User: The target is human mitochondrial mRNA pseudouridine synthase RPUSD3: LGVRPVPEDAGFGTEARHQRQPRGSCQRSGPLGDQPFAGLLPKNLSREELVDALRAAVVDRKGPLVTLNKPQGLPVTGKPGELTLFSVLPELSQSLGLREQELQVVRASGKESSGLVLLSSCPQTASRLQKYFTHARRAQRPTATYCAVTDGIPAASEGKIQAALKLEHIDGVNLTVPVKAPSRKDILEGVKKTLSHFRVVATGSGCALVQLQPLTVFSSQLQVHMVLQLCPVLGDHMYSARVGTVLGQRFLLPAENNKPQRQVLDEALLRRLHLTPSQAAQLPLHLHLHRLLLPGTRARDTPVELLAPLPPYFSRTLQCLGLRLQ

The starting nanobody, numbered sequentially along its chain, is: EVQLVESGGGLVKPGGSLRLSCAASGFTFSNYAAAWFRQAPGKEREFVSAISWSGSTYYAKSVKGRFTISRDNAKNSLYLQMNSLRAEDTAVYYCAAEPGYEDFYSSDEYDYWGQGTLVTVSS

A model of the two together, with the target as the first chain:
Amino acid sequence: LGVRPVPEDAGFGTEARHQRQPRGSCQRSGPLGDQPFAGLLPKNLSREELVDALRAAVVDRKGPLVTLNKPQGLPVTGKPGELTLFSVLPELSQSLGLREQELQVVRASGKESSGLVLLSSCPQTASRLQKYFTHARRAQRPTATYCAVTDGIPAASEGKIQAALKLEHIDGVNLTVPVKAPSRKDILEGVKKTLSHFRVVATGSGCALVQLQPLTVFSSQLQVHMVLQLCPVLGDHMYSARVGTVLGQRFLLPAENNKPQRQVLDEALLRRLHLTPSQAAQLPLHLHLHRLLLPGTRARDTPVELLAPLPPYFSRTLQCLGLRLQ
Amino acid sequence: EVQLVESGGGLVKPGGSLRLSCAASGFTFSNYAAAWFRQAPGKEREFVSAISWSGSTYYAKSVKGRFTISRDNAKNSLYLQMNSLRAEDTAVYYCAAEPGYEDFYSSDEYDYWGQGTLVTVSS
């Protein structure tokens, strides 16, 4: 499995260079039922089926730690009665032989993203790792690396994205909105400065494979950060409409006037992906928590690397677009 | 001025109930995640429960099924209904808030804190 020592101060890991893409022709995405892309959770999943899917999603077990590759679209938490990762932790724990040591969440990708979820059966271990991740972020030392496919190629091959962000309720929808030059009143209204680093790994077909390392925690920050770069994440049906195009030039549209809409891809991109417009409206978000660095088991050891494989739909997209993790 | 003020603590017998309240002022509470933490004598502060700005909830294993977190954004208030109280629930309970936070459990992620209210569960 993908656990390897890496240098503690590495910004972007080398594991992206080892990702193998499926060979052969690009295929049309998932033809069965209402799930056109491989690797997605079925709609109307029962509680038992979710537990089975999560058990199959375990990618590593080491001591009290269990690592999952979370499917896209599964919420981590929710309202009472909602089917979430958190709601089935007791059943998942029992299925993994941890009846008396129920798993708790240490770190997770968000609802819309896929990828690493770190769980612990030991509360002390969970607490130490949660503090480790928080302190690393506040020291601007990245521990998490996401992979994303973007519609558009960032102007710089690497950089930092800083933005002041706020949660707003706009016409019945809860959205993350950038705020220019935030005032003291804005800060009291919940505006928070956010930061991520990015690196373009590959480009092709007007798209990029981008690595993203968040250094702050804020709802949907990576999606909005890429919108601010005029390069929305593929499958971003929440924020992609904020990027407009006139005569081939991209520009930002006001967030308050551009509510969530299904992402629209140009004809050339649809052909490269072998997707109809109807299928493209169902694209999963191509944002995947691929790598986490953990502290070493001994005080002088280098950090340990956890990896989650790219989901099948993500790998298919890379193949269709001629993008490689090298 | 940003303030979080807890109330509702007190002495209660095992098996009893208490309801804690946290009044928020000086900021737009509805845009914040809010949480309860507790600290027993001689122990580190521990997570109890959180509620996101959208209403998603999370509970520590030790309190799940016994405690219920809720918020009333019109009154800028956070609540914790504590039922079936046990001696190990004895602690100072703190209210905390953080903007833009959906899912969180670590006290280090919260910037705003109340002063705490003591809950004692004792025969």

All structures and changes in binding here are computed, not measured.

In the first round, what is the net effect of changing binder aspartate 103 to asparagine and aspartate 108 to isoleucine?

Expert: A predicted loss in binding, so both edits are dropped. Position 103 gives up its charge and its hydrogen bond to target Thr77. Ile108 lies against target Gln130, Lys131 and Thr134 but lacks the old backbone bond to Arg138. The pose also shifts, and neither edit can be blamed alone.

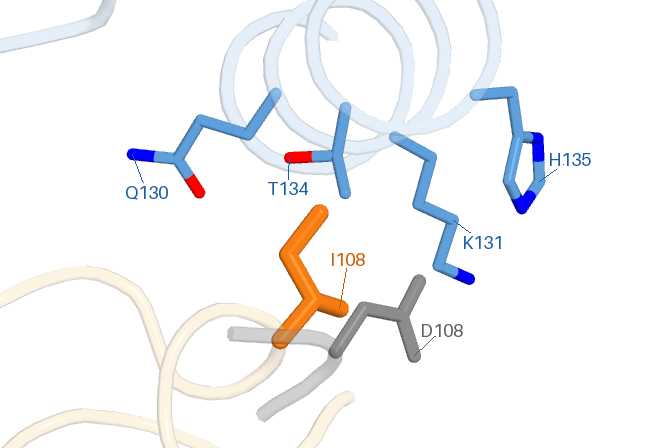
Aspartate 108 to isoleucine, with the old side chain gray, the new one orange, and target Gln130, Lys131 and Thr134 blue. The close-ups each come from a single predicted structure, whose polar contacts are dashed; the discussion ignores those that don't recur across predictions.

User: Does the nanobody bind more tightly with tyrosine 59 to isoleucine and proline 99 to histidine?

Expert: No, predicted binding is weaker, and the starting design stays. Either residue at 59 only grazes target Phe86. His99 adds a hydrogen bond to target Gly190 and touches Lys192, but that lysine's salt bridge to binder Glu98 disappears, as do hydrogen bonds from binder Thr57 and Asp103. These losses may outweigh the gains.

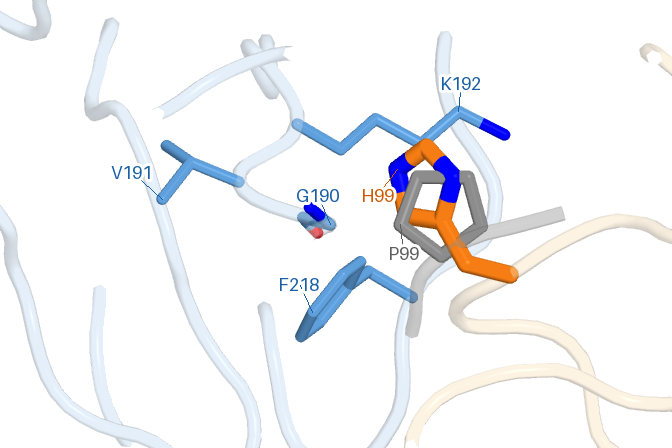
Proline 99 to histidine, beside target Gly190 and Lys192.

User: What is the expected effect of serine 106 to glutamate with aspartate 108 to histidine?

Expert: They are expected to enhance binding greatly, making this the best design so far. Where serine made little contact, Glu106 forms salt bridges with target Arg107 and Arg137. Position 108 leaves target Thr134 and Arg138 for Val217. Pairing an acid with two arginines plausibly helps, though the edits share the credit.

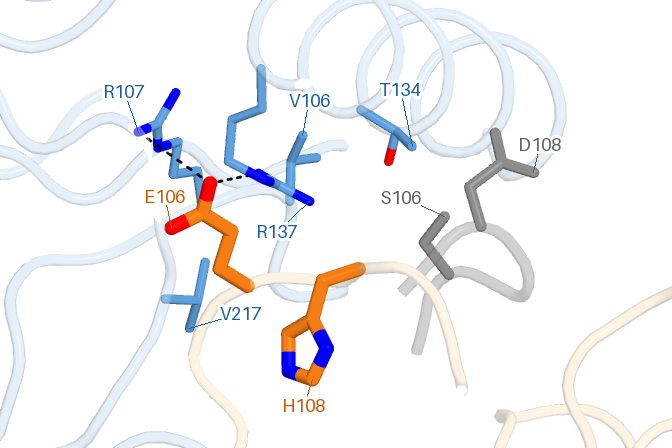
Serine 106 to glutamate and aspartate 108 to histidine near target Arg107, Arg137 and Val217, with the old binder overlaid on the new pose.

User: Would serine 54 to tyrosine, lysine 61 to arginine and glutamate 106 to aspartate be worth keeping?

Expert: Not especially; predicted binding barely changes, so they are left out. The shorter Asp106 trades both salt bridges for contact with target Gln130. In the shifted pose, Tyr54 meets target Asn174, Arg61 meets target Pro90 and binder Glu44 bonds to target Ser127, perhaps compensating.

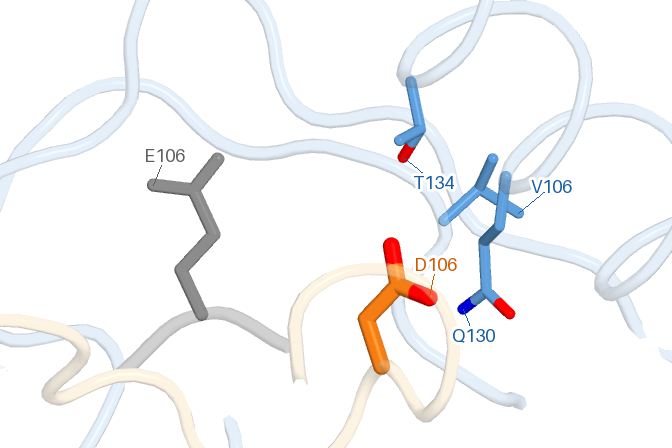
Glutamate 106 to aspartate near target Gln130 and Thr134, with the old binder overlaid on the new pose.

User: What's the likely effect of alanine 34 to methionine, lysine 61 to aspartate and glutamate 106 to aspartate?

Expert: A large predicted loss, so none is kept. The pose shifts and Asp106 again loses the salt bridges, but the previous round tolerates that. Suspicion therefore falls on reversing the charge at 61, which loses contact with target Glu102, or on an indirect effect of Met34, which has no stable target contact.

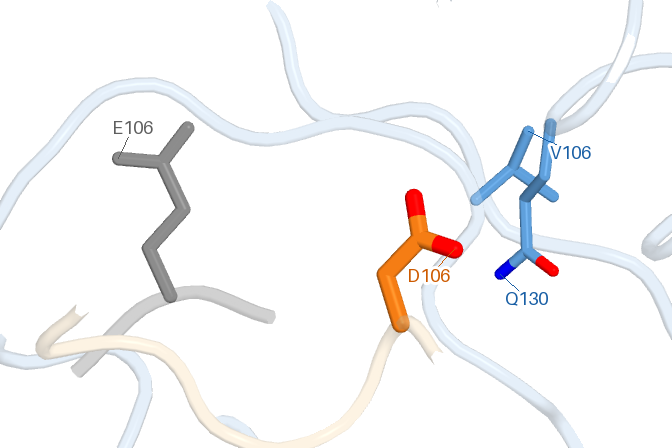
Glutamate 106 to aspartate near target Val106 and Gln130, with the old binder overlaid on the new pose.

User: How does a variant with tyrosine 101 to leucine, glutamate 102 to aspartate and aspartate 103 to glutamate compare with the best design so far?

Expert: It matches it closely in predicted affinity and is set aside. Leu101 gains contact with target Val217, and Asp102 preserves hydrogen bonds to target Asn174 and Ser219. Glu103 swaps bonds to target Val76 and Thr77 for one to Lys111. The exchanges seem to balance.

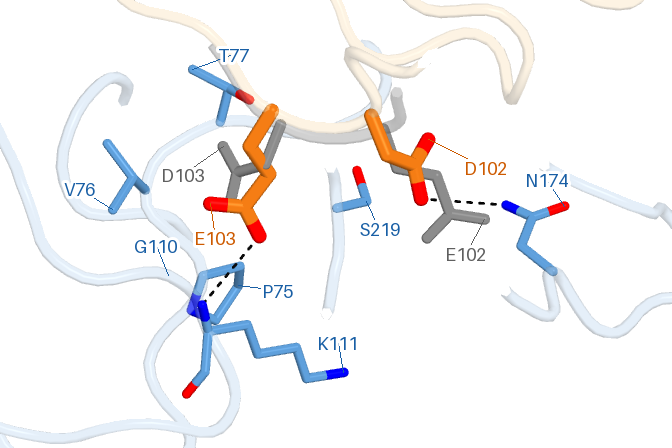
Aspartate 103 to glutamate and glutamate 102 to aspartate, among target Thr77, Lys111, Asn174 and Ser219.

User: What is the net effect of lysine 61 to arginine with glutamate 102 to aspartate?

Expert: A predicted gain, and both carry forward. Lys61 simply rests against the target's Glu102, whereas Arg61 bonds to the backbones of that residue and target Ser121, also touching Gln101 and Pro123. The binder's Asp102 keeps target Ser219 but loses Asn174. Arginine's extra hydrogen-bond donors may help, although neither edit is isolated.

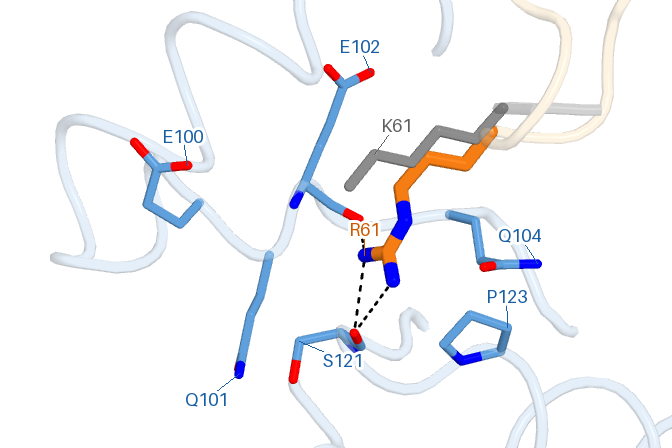
Lysine 61 to arginine, beside target Gln101, Glu102, Ser121 and Pro123.

User: Is binding tighter with asparagine 31 to arginine, tyrosine 101 to leucine and aspartate 103 to glutamate?

Expert: No, it is modelled as weaker, so these are discarded. Arg31 pairs with target Glu168 but approaches the similarly charged Lys166. Leu101 reaches target Val217, while Glu103 loses target Val76. Binder Arg61 also loses contacts and nears target Arg99, so the cost may be spread around.

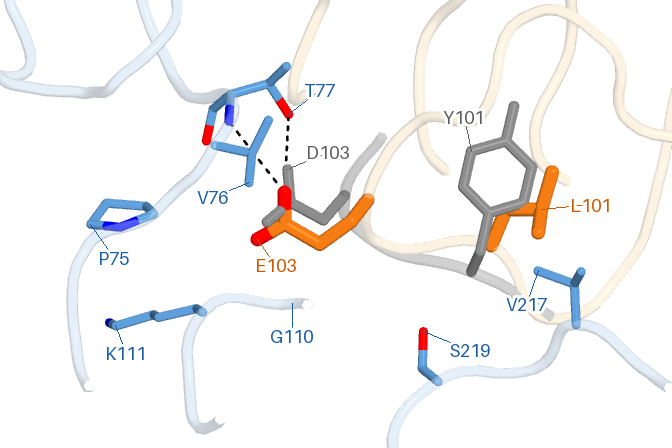
Aspartate 103 to glutamate and tyrosine 101 to leucine, near target Val76, Thr77 and Val217.

User: What should I expect from serine 54 to glutamate, aspartate 103 to glutamate and glutamate 106 to aspartate?

Expert: Essentially no effect is expected, and the best design so far stands. The pose shifts and Asp106 gives up the target's two arginines, while Glu103 still holds target Thr77. Glu54 gains contact with target His169 and a hydrogen bond to Asn174, possibly offsetting the loss.

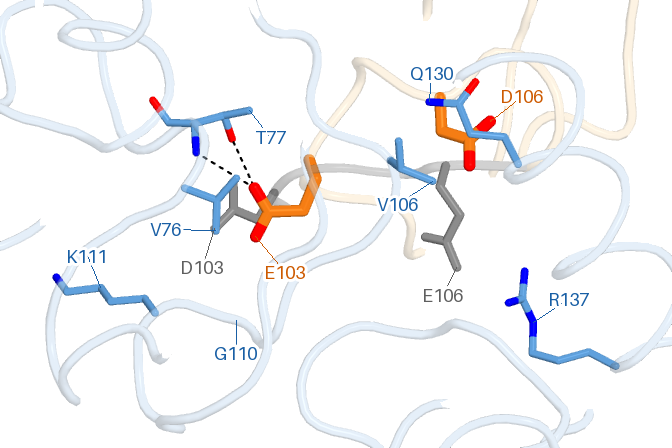
Aspartate 103 to glutamate and glutamate 106 to aspartate, near target Thr77, Gln130 and Arg137.

User: Is it worth adopting asparagine 31 to histidine, serine 56 to glutamate, tyrosine 101 to leucine, aspartate 103 to glutamate and glutamate 106 to aspartate together?

Expert: Yes, predicted binding improves slightly, and all five are kept. His31 retains a bond to target Glu189 and adds packing there. Position 56 moves from target Thr77 and Gly78 to Lys79, whose charge may suit glutamate. Leu101 only brushes target Val217, Glu103 holds target Thr77, and Asp106 exchanges its salt bridges for target Gln130 as the pose shifts. No single edit can claim the gain.

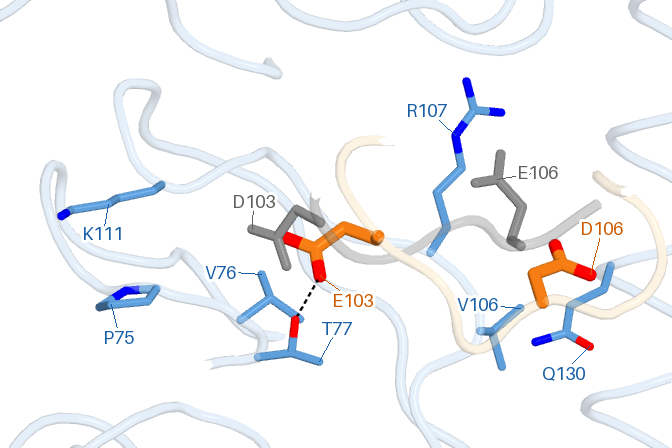
Aspartate 103 to glutamate and glutamate 106 to aspartate, near target Val76, Thr77, Arg107 and Gln130.

User: What is serine 107 to alanine likely to do?

Expert: No real change is predicted, so serine stays. Neither side chain makes lasting contact with the target, which suggests the hydroxyl contributes little.

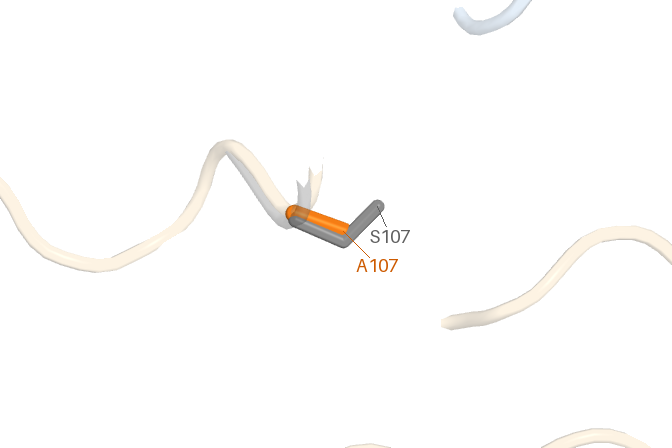
Serine 107 to alanine, with no target residue near enough to draw.

User: How does proline 99 to tyrosine compare with the best design so far?

Expert: Computed affinity is about equal, so proline remains. Proline touches just target Gly190, while tyrosine also reaches Lys166, Leu167, Val191 and Phe218 and adds hydrogen bonds. However, binder Phe27 and Tyr32 lose contacts around target Leu188, so one loop apparently gains at another's expense.

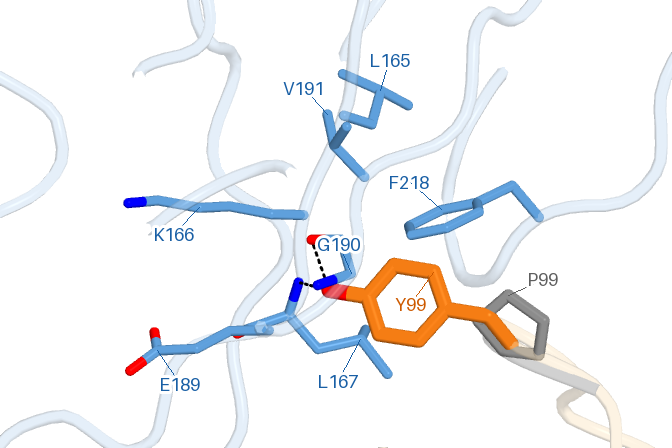
Proline 99 to tyrosine, among target Lys166, Leu167, Gly190 and Phe218.

User: What is the net effect of histidine 31 to arginine?

Expert: Practically none is predicted, so histidine stays. Arg31 forms a salt bridge with target Glu168 and switches its hydrogen bond from the backbone of target Glu189 to that of Leu167. Salt bridges can add little, because both charges must shed water to pair.

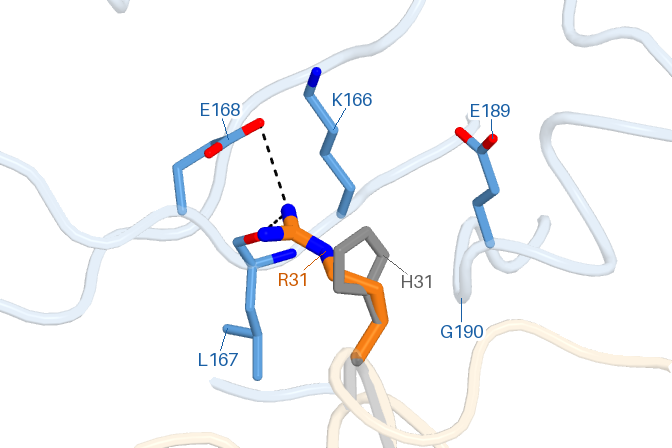
Histidine 31 to arginine, beside target Leu167, Glu168 and Glu189.

User: Does combining histidine 31 to arginine with serine 54 to threonine tighten binding?

Expert: Yes, slightly, in the prediction, and both carry forward. Arg31 repeats those contacts, while position 54 trades a hydrogen bond to target Asn174 for packing against His169. Since arginine alone is neutral, threonine's extra methyl group may supply the gain, by itself or together with Arg31.

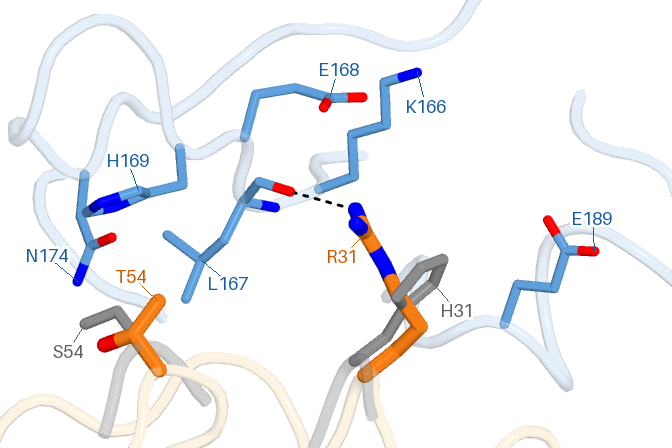
Histidine 31 to arginine and serine 54 to threonine, near target Glu168, His169 and Asn174.

User: What is the expected effect of tyrosine 32 to asparagine?

Expert: Binding is expected to stay about the same, and tyrosine is retained. Asn32 loses hydrogen bonds to target Ile187 and Leu188, along with the ring's packing. Binder Arg31 and Pro99 pick up contacts nearby, but these do not clearly explain why the cost is so small.

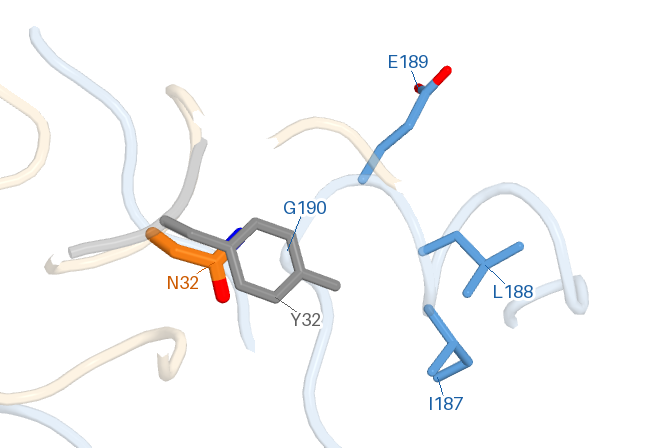
Tyrosine 32 to asparagine, beside target Ile187, Leu188 and Gly190.

User: Would threonine 54 to glutamate, glutamate 56 to aspartate and serine 107 to alanine be worth keeping?

Expert: No, predicted binding declines slightly. Glu54 replaces threonine's packing with hydrogen bonds to target His169 and Asn174, the shorter Asp56 scarcely reaches target Lys79, and Ala107 makes no stable contact. Alanine alone is neutral, which points toward 54, 56 or both.

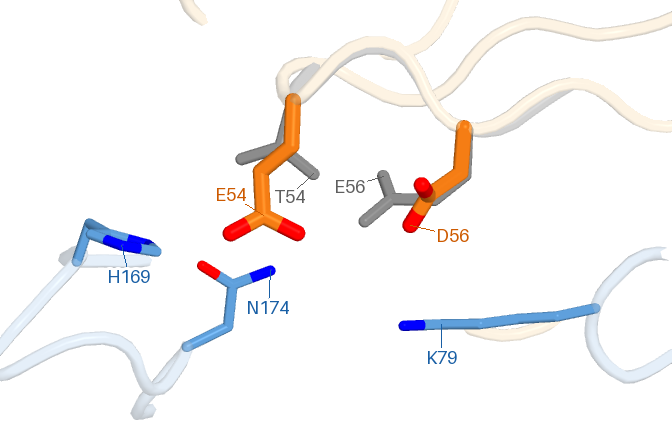
Threonine 54 to glutamate and glutamate 56 to aspartate, near target Lys79, His169 and Asn174.

User: Which design comes out best, and what does this target want from a binder?

Expert: The design from round fourteen, predicted to bind far better than the start: EVQLVESGGGLVKPGGSLRLSCAASGFTFSRYAAAWFRQAPGKEREFVSAISWTGETYYARSVKGRFTISRDNAKNSLYLQMNSLRAEDTAVYYCAAEPGLDEFYDSHEYDYWGQGTLVTVSS

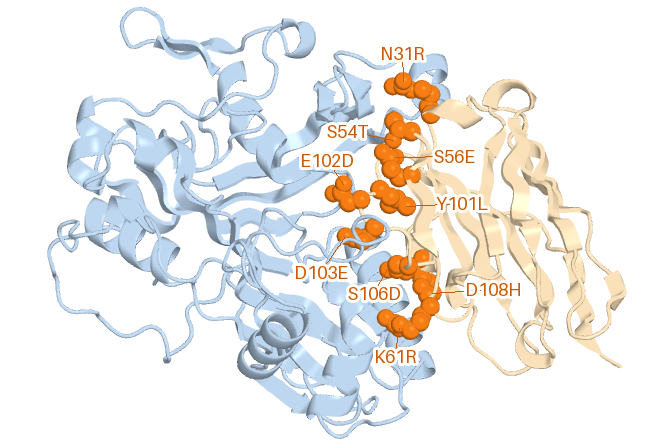
The final complex, with the target pale blue, the binder pale orange and side chains that differ from the start as orange spheres.

The predictions favor acids facing the target's basic residues: binder Glu56 at Lys79, Glu98 at Lys192 and Asp111 at Arg138. They also favor hydrogen-bond acceptors, with binder Glu44 at target Ser127, Asp102 at Ser219, and either acid at 103 by Thr77. The largest gain comes from binder Glu106 with His108, although aspartate serves at 106 in a shifted pose.

Elsewhere on the binder, they favor arginine at 61 and threonine at 54, the latter alongside Arg31, which pairs with target Glu168. The binder's aromatic Trp53, Tyr58 and Tyr105 supply packing, while its Thr28 and Gly100 bond backbone to backbone with target Leu188 and Ser219. Binder positions 32 and 107 tolerate the replacements tried.

The combinations to avoid include those placing aspartate at 61 with methionine at 34, asparagine at 103 with isoleucine at 108, or histidine at 99 with isoleucine at 59. Extra contacts at one position bring little predicted benefit when neighboring loops lose theirs.